Nanobody variants against a Pseudomonas ABM domain-containing protein

The target, an ABM domain-containing protein from Pseudomonas: MSSRVYVMASFVVKPQGLETMRGVLAELSRQTALEPGCLEYAYYQSLANPLEFSSFEVWEDPDSEARHWQTPHLQAALAQASDLLQGDARIVKYQRVTG

The starting nanobody, numbered sequentially along its chain: EVQLVESGGGLVQPGGSLRLSCAASGFRFRYYPMHWVRQAPGKGLEWIGRIIFSGDANYAPSLKSLVTISRDNSKNTLYLQMNSLRAEDTATYYCVRDDGGDGPSYIDHWGQGTTVTVSS

Predicted starting complex, target first:
């Protein structure tokens, strides 16, 4: 528990890519939830701007988060998303500072 | 159109080093896993390694001390650095794009290849 890794991704989707991106994120999330060490994994759409999305992720340890990057479902999602994004996704890892 | 163009091949002496390049166009290069594959004369295809979005690379166990794969996303270019070259490294080297799936169909585009000959 003391080695948990928290990850937040943020990105902006092209208007015409919204429906497709929801499908991409749904399948990515389904497969990712099955990974050993995936404690929380979800994508959220901004209430202020429907083109903006963020993930909130909790991984049991650095190794489980590293293995996630090697999975076919993440790599497929990145390739599928590549033409749906405005600009680039921002992905940042955190450690917990409260509690 | 997706295009992959390898360059940097040629004649090199045993023990030498060589860097191959693959210029990518027609797609958002940084988001795709990329592979190097080679084919020696009269032999089957041999996977060398891949590099993913994060810059992490994985290699065939027999080659990992001899090769380095890197990418420069600002130039849409994939590289293969080969060191301590041997006659058995004589091959045509291919740059390939990976769509992230499982199985043989996940390689969706191939370059034309660049030929490396290791000879004294």
């Amino acid at each position: 528990m003391s080695s948990r890794v928290y990850v937040m991704a943020s990105f902006v989707v092209k208007p015409q890519g919204l429906e497709t991106m929801r499908g991409v994120l749904a399948e990515l999330s389904r497969q990712t939830a099955l990974e050993p060490g995936c404690l929380e994994y979800a994508y959220y759409q901004s209430l202020a701007n429907p083109l903006e999305f963020s993930s909130f992720e909790v991984w049991e340890d650095p190794d489980s988060e590293a293995r996630h990057w090697q999975t076919p479902h993440l790599q497929a999602a990145l390739a599928q998303a590549s033409d749906l994004l405005q600009g680039d996704a921002r992905i940042v890892k955190y450690q917990r500072v409260t509690g | 159109e997706v295009q992959l163009v390898e360059s940097g091949g040629g004649l090199v002496q045993p023990g030498g080093s060589l860097r191959l390049s693959c210029a990518a166009s027609g797609f958002r290069f940084r988001y795709y896993p990329m592979h190097w594959v080679r084919q020696a004369p009269g032999k089957g295809l041999e996977w060398i390694g891949r590099i993913i979005f994060s810059g992490d690379a994985n290699y065939a166990p027999s080659l990992k001390s001899l090769v380095t794969i890197s990418r420069d996303n600002s130039k849409n270019t994939l590289y293969l650095q080969m060191n301590s070259l041997r006659a058995e490294d004589t091959a045509t080297y291919y740059c390939v794009r990976d769509d992230g799936g499982d199985g043989p169909s996940y390689i969706d585009h191939w370059g034309q290849g660049t030929t490396v000959t290791v000879s004294s």

All structures and changes in binding here are computer predictions rather than measurements.

1. Problem: The starting nanobody is the first template. Its CDR1 residue Y31 rests against target L78, S82 and L85 and hydrogen-bonds to D88 and the backbone of A89. What does Y31->W do? Solution: The variant ranks far lower, with no reliable binding pose. Tryptophan is bulkier and lacks the hydroxyl, so it probably cannot reproduce tyrosine's fit and hydrogen bonds.

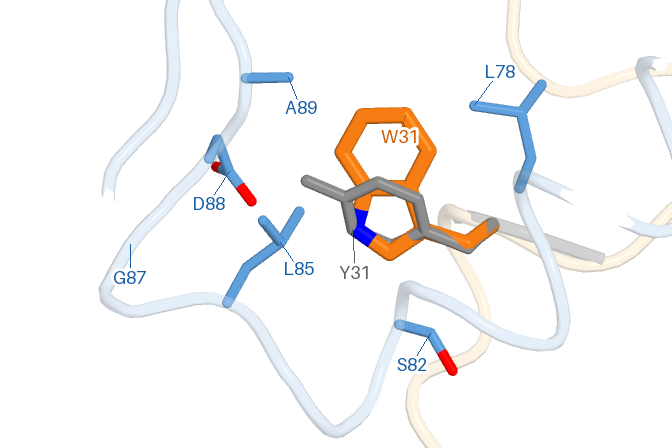
Y31->W overlaid on the template's pose near target L78, S82 and D88, with the old side chain gray, the new one orange and target residues blue. Throughout, dashed lines are the polar contacts of just the one model drawn; the text goes by what most predictions agree on, which may be fewer bonds.

2. Problem: Binder P33 touches target Q75, while F53 in CDR2 lies against target W69, L78 and I91. How does P33->H + F53->W fare? Solution: The pair is predicted to be strongly deleterious, and the binder's placement becomes uncertain. Either larger side chain might crowd the interface.

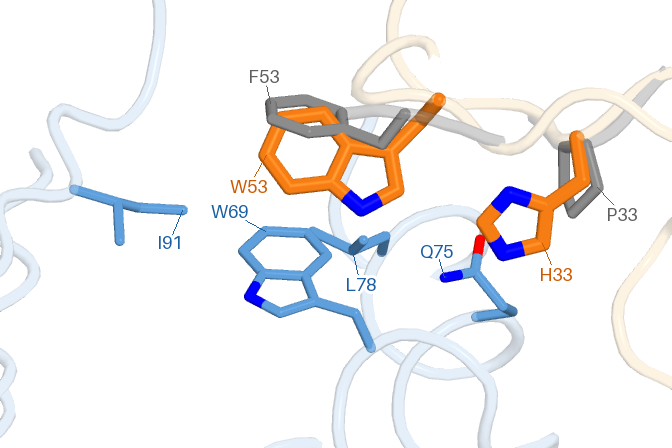
P33->H + F53->W overlaid on the template's pose near target W69, Q75, L78 and I91.

3. Problem: In the binder's CDR3, D102 contacts target P72. Does D102->E help or hurt? Solution: It is expected to help and enters the template. Glutamate keeps the charge on a longer chain but makes no consistent target contact here, so the contacts leave the gain unexplained.

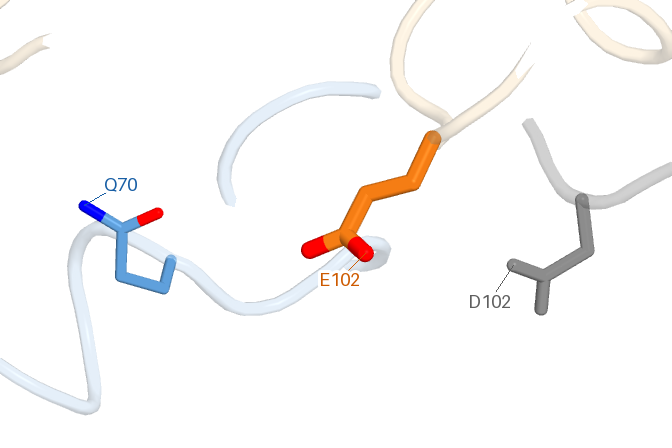
D102->E near target Q70, with the old binder overlaid on the new pose.

4. Problem: Binder D99, also in CDR3, only grazes target Q75, A76 and A79. What follows from D99->F? Solution: The design ranks much lower, and no dependable complex emerges. A rigid aromatic ring may be too large for the space beside this target helix.

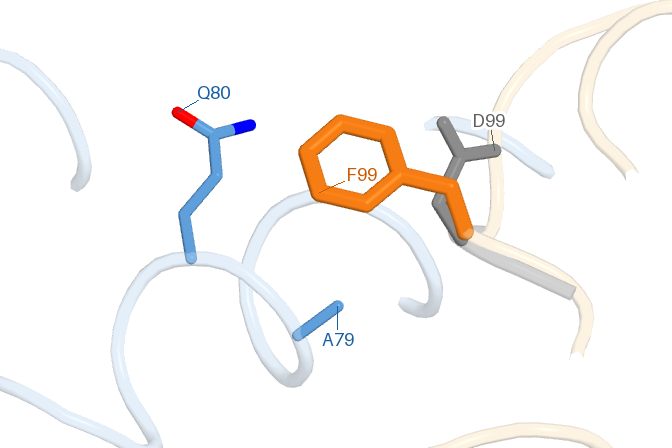
D99->F beside target A79 and Q80.

5. Problem: Binder D99 still skims target Q75, A76 and A79. What about D99->L? Solution: This replacement is predicted to be beneficial and is kept. Leucine touches the same residues just as lightly, while binder R28 gains a hydrogen bond to the target's L85 backbone. Removing a charge beside the alanines, without a ring's bulk, may explain the gain.

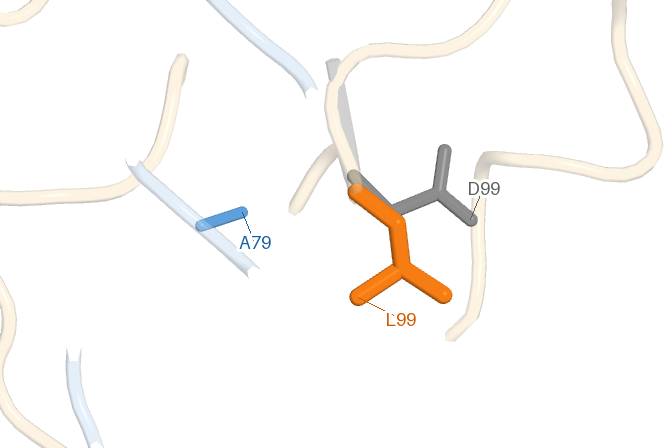
D99->L beside target A79.

6. Problem: The ring of binder F53 meets target W69, L78 and I91. What is the effect of F53->E? Solution: It is expected to hurt badly, leaving no trustworthy pose. Burying a carboxylate against these hydrophobic residues is probably costly.

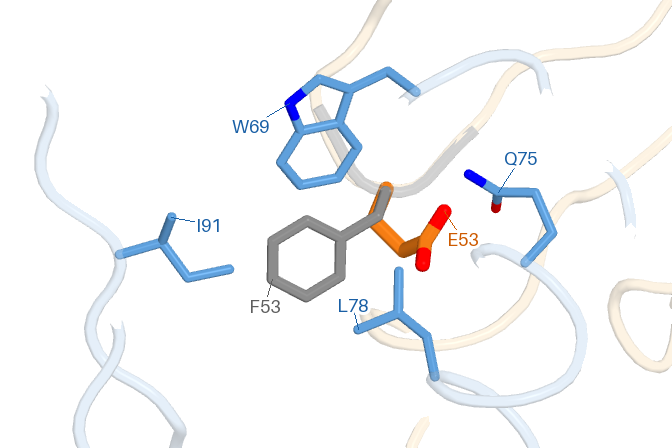
F53->E overlaid on the template's pose near target W69, L78 and I91.

7. Problem: Binder Y31 contacts target L78, S82, L85, D88 and A89, and binder L99 brushes target Q75, A76 and A79. Where does Y31->H + L99->W rank? Solution: Far below the template, with the binding geometry unresolved. Histidine may fall short of tyrosine's partners, and tryptophan may crowd the helix, but their effects cannot be separated.

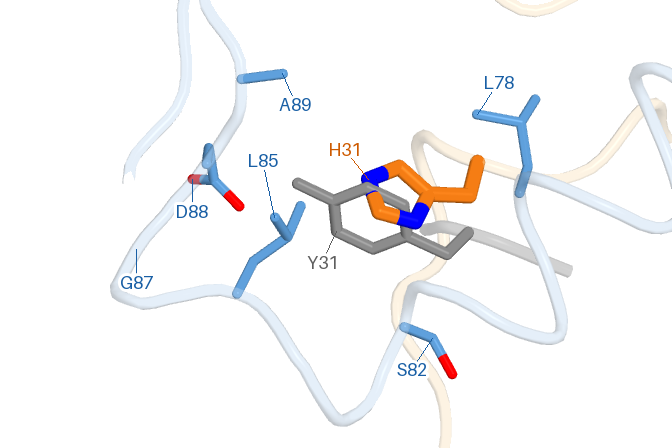
Y31->H near target L78, S82, L85 and D88.

8. Problem: Binder S54 in CDR2 sits against target W69. How does S54->T compare? Solution: It ranks higher and becomes the template. Threonine keeps the contact, and its extra methyl group plausibly suits the nonpolar indole ring.

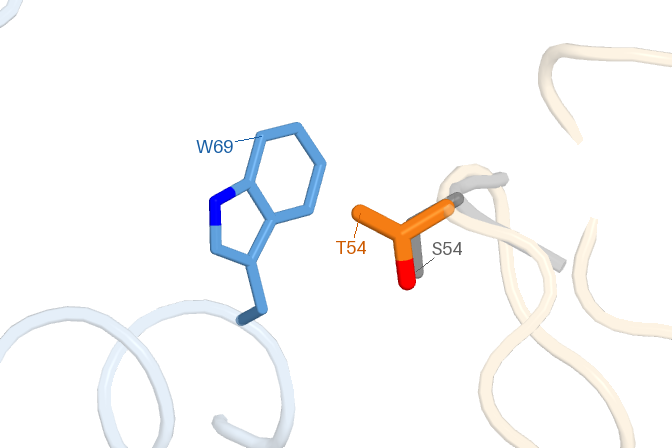
S54->T beside target W69.

9. Problem: In CDR1, binder Y32 leans on target A79 and now hydrogen-bonds to S82. What happens with Y32->N? Solution: The prediction is strongly deleterious. Asparagine hardly reaches A79 and loses the S82 bond, probably because it is too short. Elsewhere, binder R30 gains a hydrogen bond to the target's A89 backbone, while binder R28 comes near the like charge of target K14.

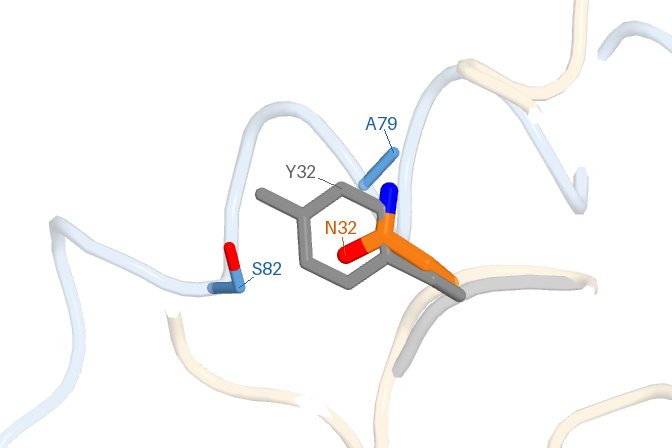
Y32->N beside target A79 and S82.

10. Problem: Binder F53 spans target W69, L78 and I91. What does F53->V bring? Solution: A much lower rank. Valine retains W69 and L78 but misses I91, and a new backbone hydrogen bond between binder G101 and target P72 does not compensate. The patch seems to need reach as well as hydrophobicity.

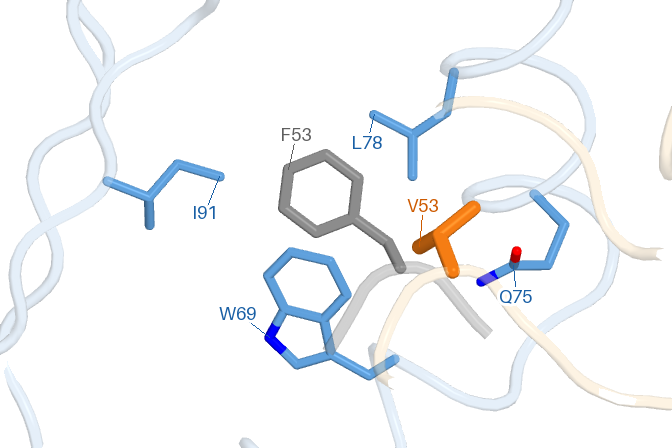
F53->V near target W69, L78 and I91.

11. Problem: Binder P33 rests on target Q75, and binder T54 on target W69. How does P33->S + T54->I fare? Solution: The pair ranks higher, and both replacements join the template. S33 hydrogen-bonds to Q75, I54 stays against W69, and binder R50 adds a hydrogen bond to the target's Q70 backbone. A polar partner for glutamine and a greasier one for tryptophan are both plausible reasons, though neither is tested alone.

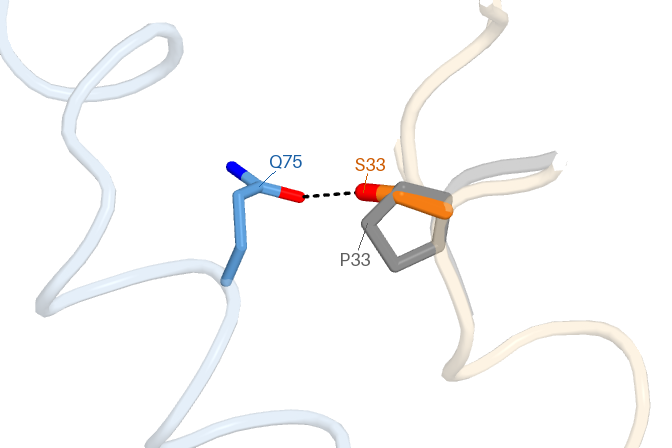
P33->S beside target Q75.

12. Problem: Binder R28 in CDR1 forms a salt bridge with target D88, touches S82 and hydrogen-bonds to the S82 and G87 backbones. Binder F53 covers target W69, L78 and I91. What comes of R28->S + F53->Y? Solution: Together they are expected to hurt greatly. Serine keeps only the S82 contacts, while tyrosine meets the same residues as phenylalanine. Hydrogen bonds also vanish from binder Y31 to target D88 and from binder Y32 to the target's A79 backbone. The lost grip on D88 is a likely cause, although the added hydroxyl may contribute.

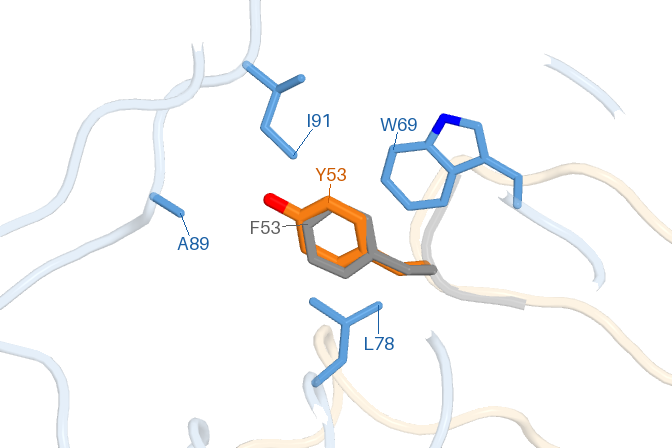
F53->Y near target W69, L78, A89 and I91.

13. Problem: The template's R28 engages target S82, G87 and D88. What does R28->Y do? Solution: It ranks far lower, and the binder cannot be placed with confidence. Tyrosine cannot form the salt bridge, which suggests that arginine's charge matters here.

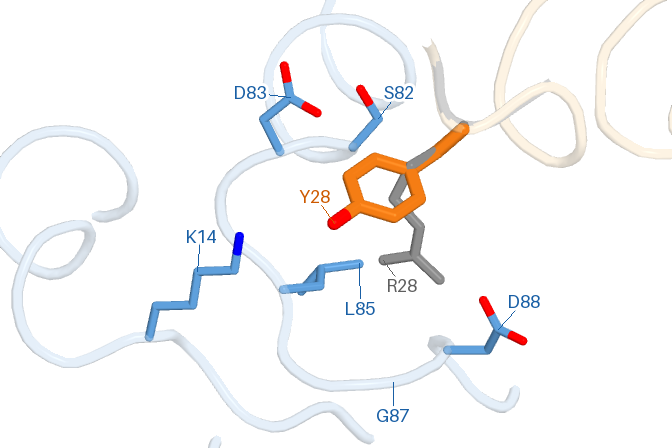
R28->Y overlaid on the template's pose near target S82, G87 and D88.

14. Problem: Binder Y31 nestles against target L78, S82 and L85, hydrogen-bonding to D88 and the A89 backbone. Does Y31->K help or hurt? Solution: It is expected to hurt severely and yields no credible pose. Lysine could in principle pair with D88, but charge apparently cannot stand in for the ring and hydroxyl.

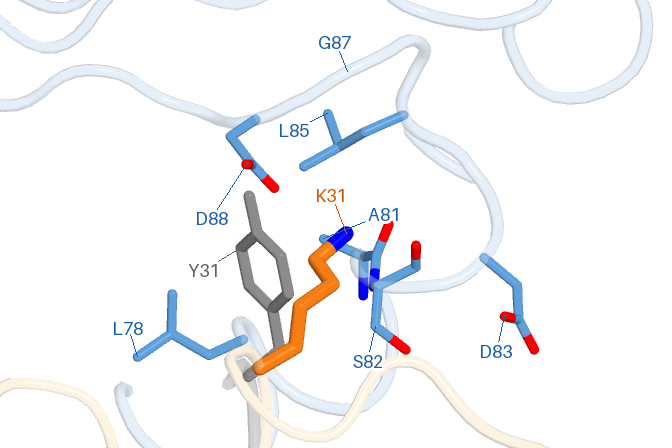
Y31->K overlaid on the template's pose near target L78, S82, L85 and D88.

15. Problem: Binder F53 contacts target W69, L78 and I91, and binder E102 now touches target P72. Where does F53->Q + E102->P rank? Solution: Much lower. Glutamine hydrogen-bonds to target Q75 and keeps L78 but gives up W69 and I91, while proline scarcely meets P72. Among other shifts, binder R28 loses its salt bridge to target D88 and approaches target K14. Lost hydrophobic contact would fit rounds 6 and 10, though proline may also distort CDR3.

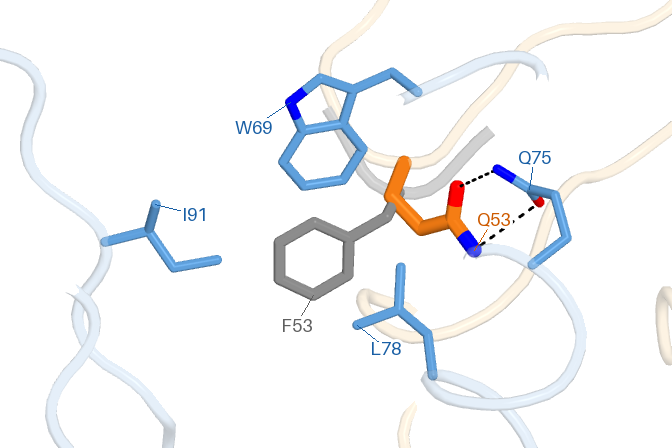
F53->Q near target W69, Q75, L78 and I91.

16. Problem: Binder Y32 lies on target A79, hydrogen-bonding to its backbone and to S82, and binder E102 lies on target P72. What is the effect of Y32->L + E102->M? Solution: The pair is predicted to be highly deleterious. The new side chains still touch A79 and P72, and binder R28 gains a hydrogen bond to the target's L85 backbone, but tyrosine's hydrogen bonds are gone. That loss may be the cause, in line with round 9, though methionine's share is unknown.

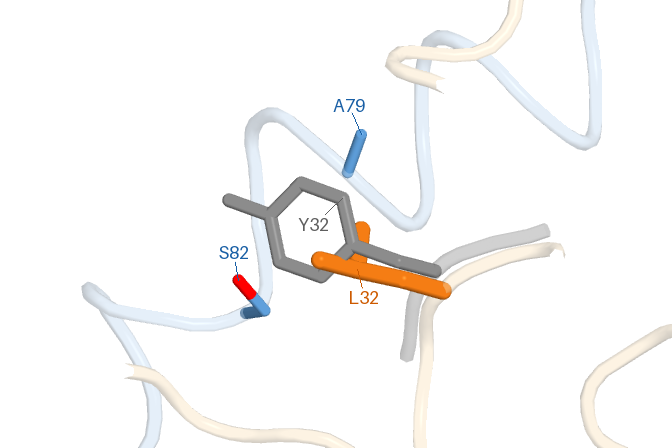
Y32->L beside target A79 and S82.

The best design is the template from round 11, which carries P33->S + S54->I + D99->L + D102->E. It ranks far higher than the start and has a confidently predicted interface.

Its sequence: EVQLVESGGGLVQPGGSLRLSCAASGFRFRYYSMHWVRQAPGKGLEWIGRIIFIGDANYAPSLKSLVTISRDNSKNTLYLQMNSLRAEDTATYYCVRDLGGEGPSYIDHWGQGTTVTVSS

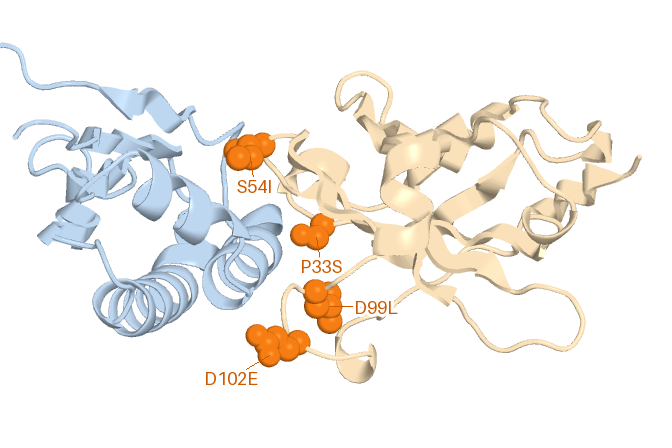
The whole final complex, with the target pale blue, the binder pale orange and the side chains that differ from the start as orange spheres.

Against this target, the predictions favor a CDR1 that combines aromatic packing with polar bonds. Binder R28 and R30 supply positive charge for target D88. Binder Y31 sets its ring against target L78, S82 and L85 while bonding to D88 and A89, and binder Y32 holds target A79 and S82. In CDR2 they favor hydrophobic side chains: F53 reaches across target W69, L78 and I91, flanked by binder I52 and I54 on W69. Nearby, binder S33 and R50 offer hydrogen bonds to target Q75 and Q70, respectively, although S33 and I54 are supported only as a pair. In CDR3, leucine at 99 and glutamate at 102 each rank above aspartate despite limited target contact.

The predictions argue against removing the arginine at binder position 28, replacing either tyrosine at 31 or 32, shrinking or charging position 53, and putting an aromatic ring at 99. Even variants with another aromatic residue at 31 or 53 rank far lower, though those at 53 are seen only alongside a second replacement.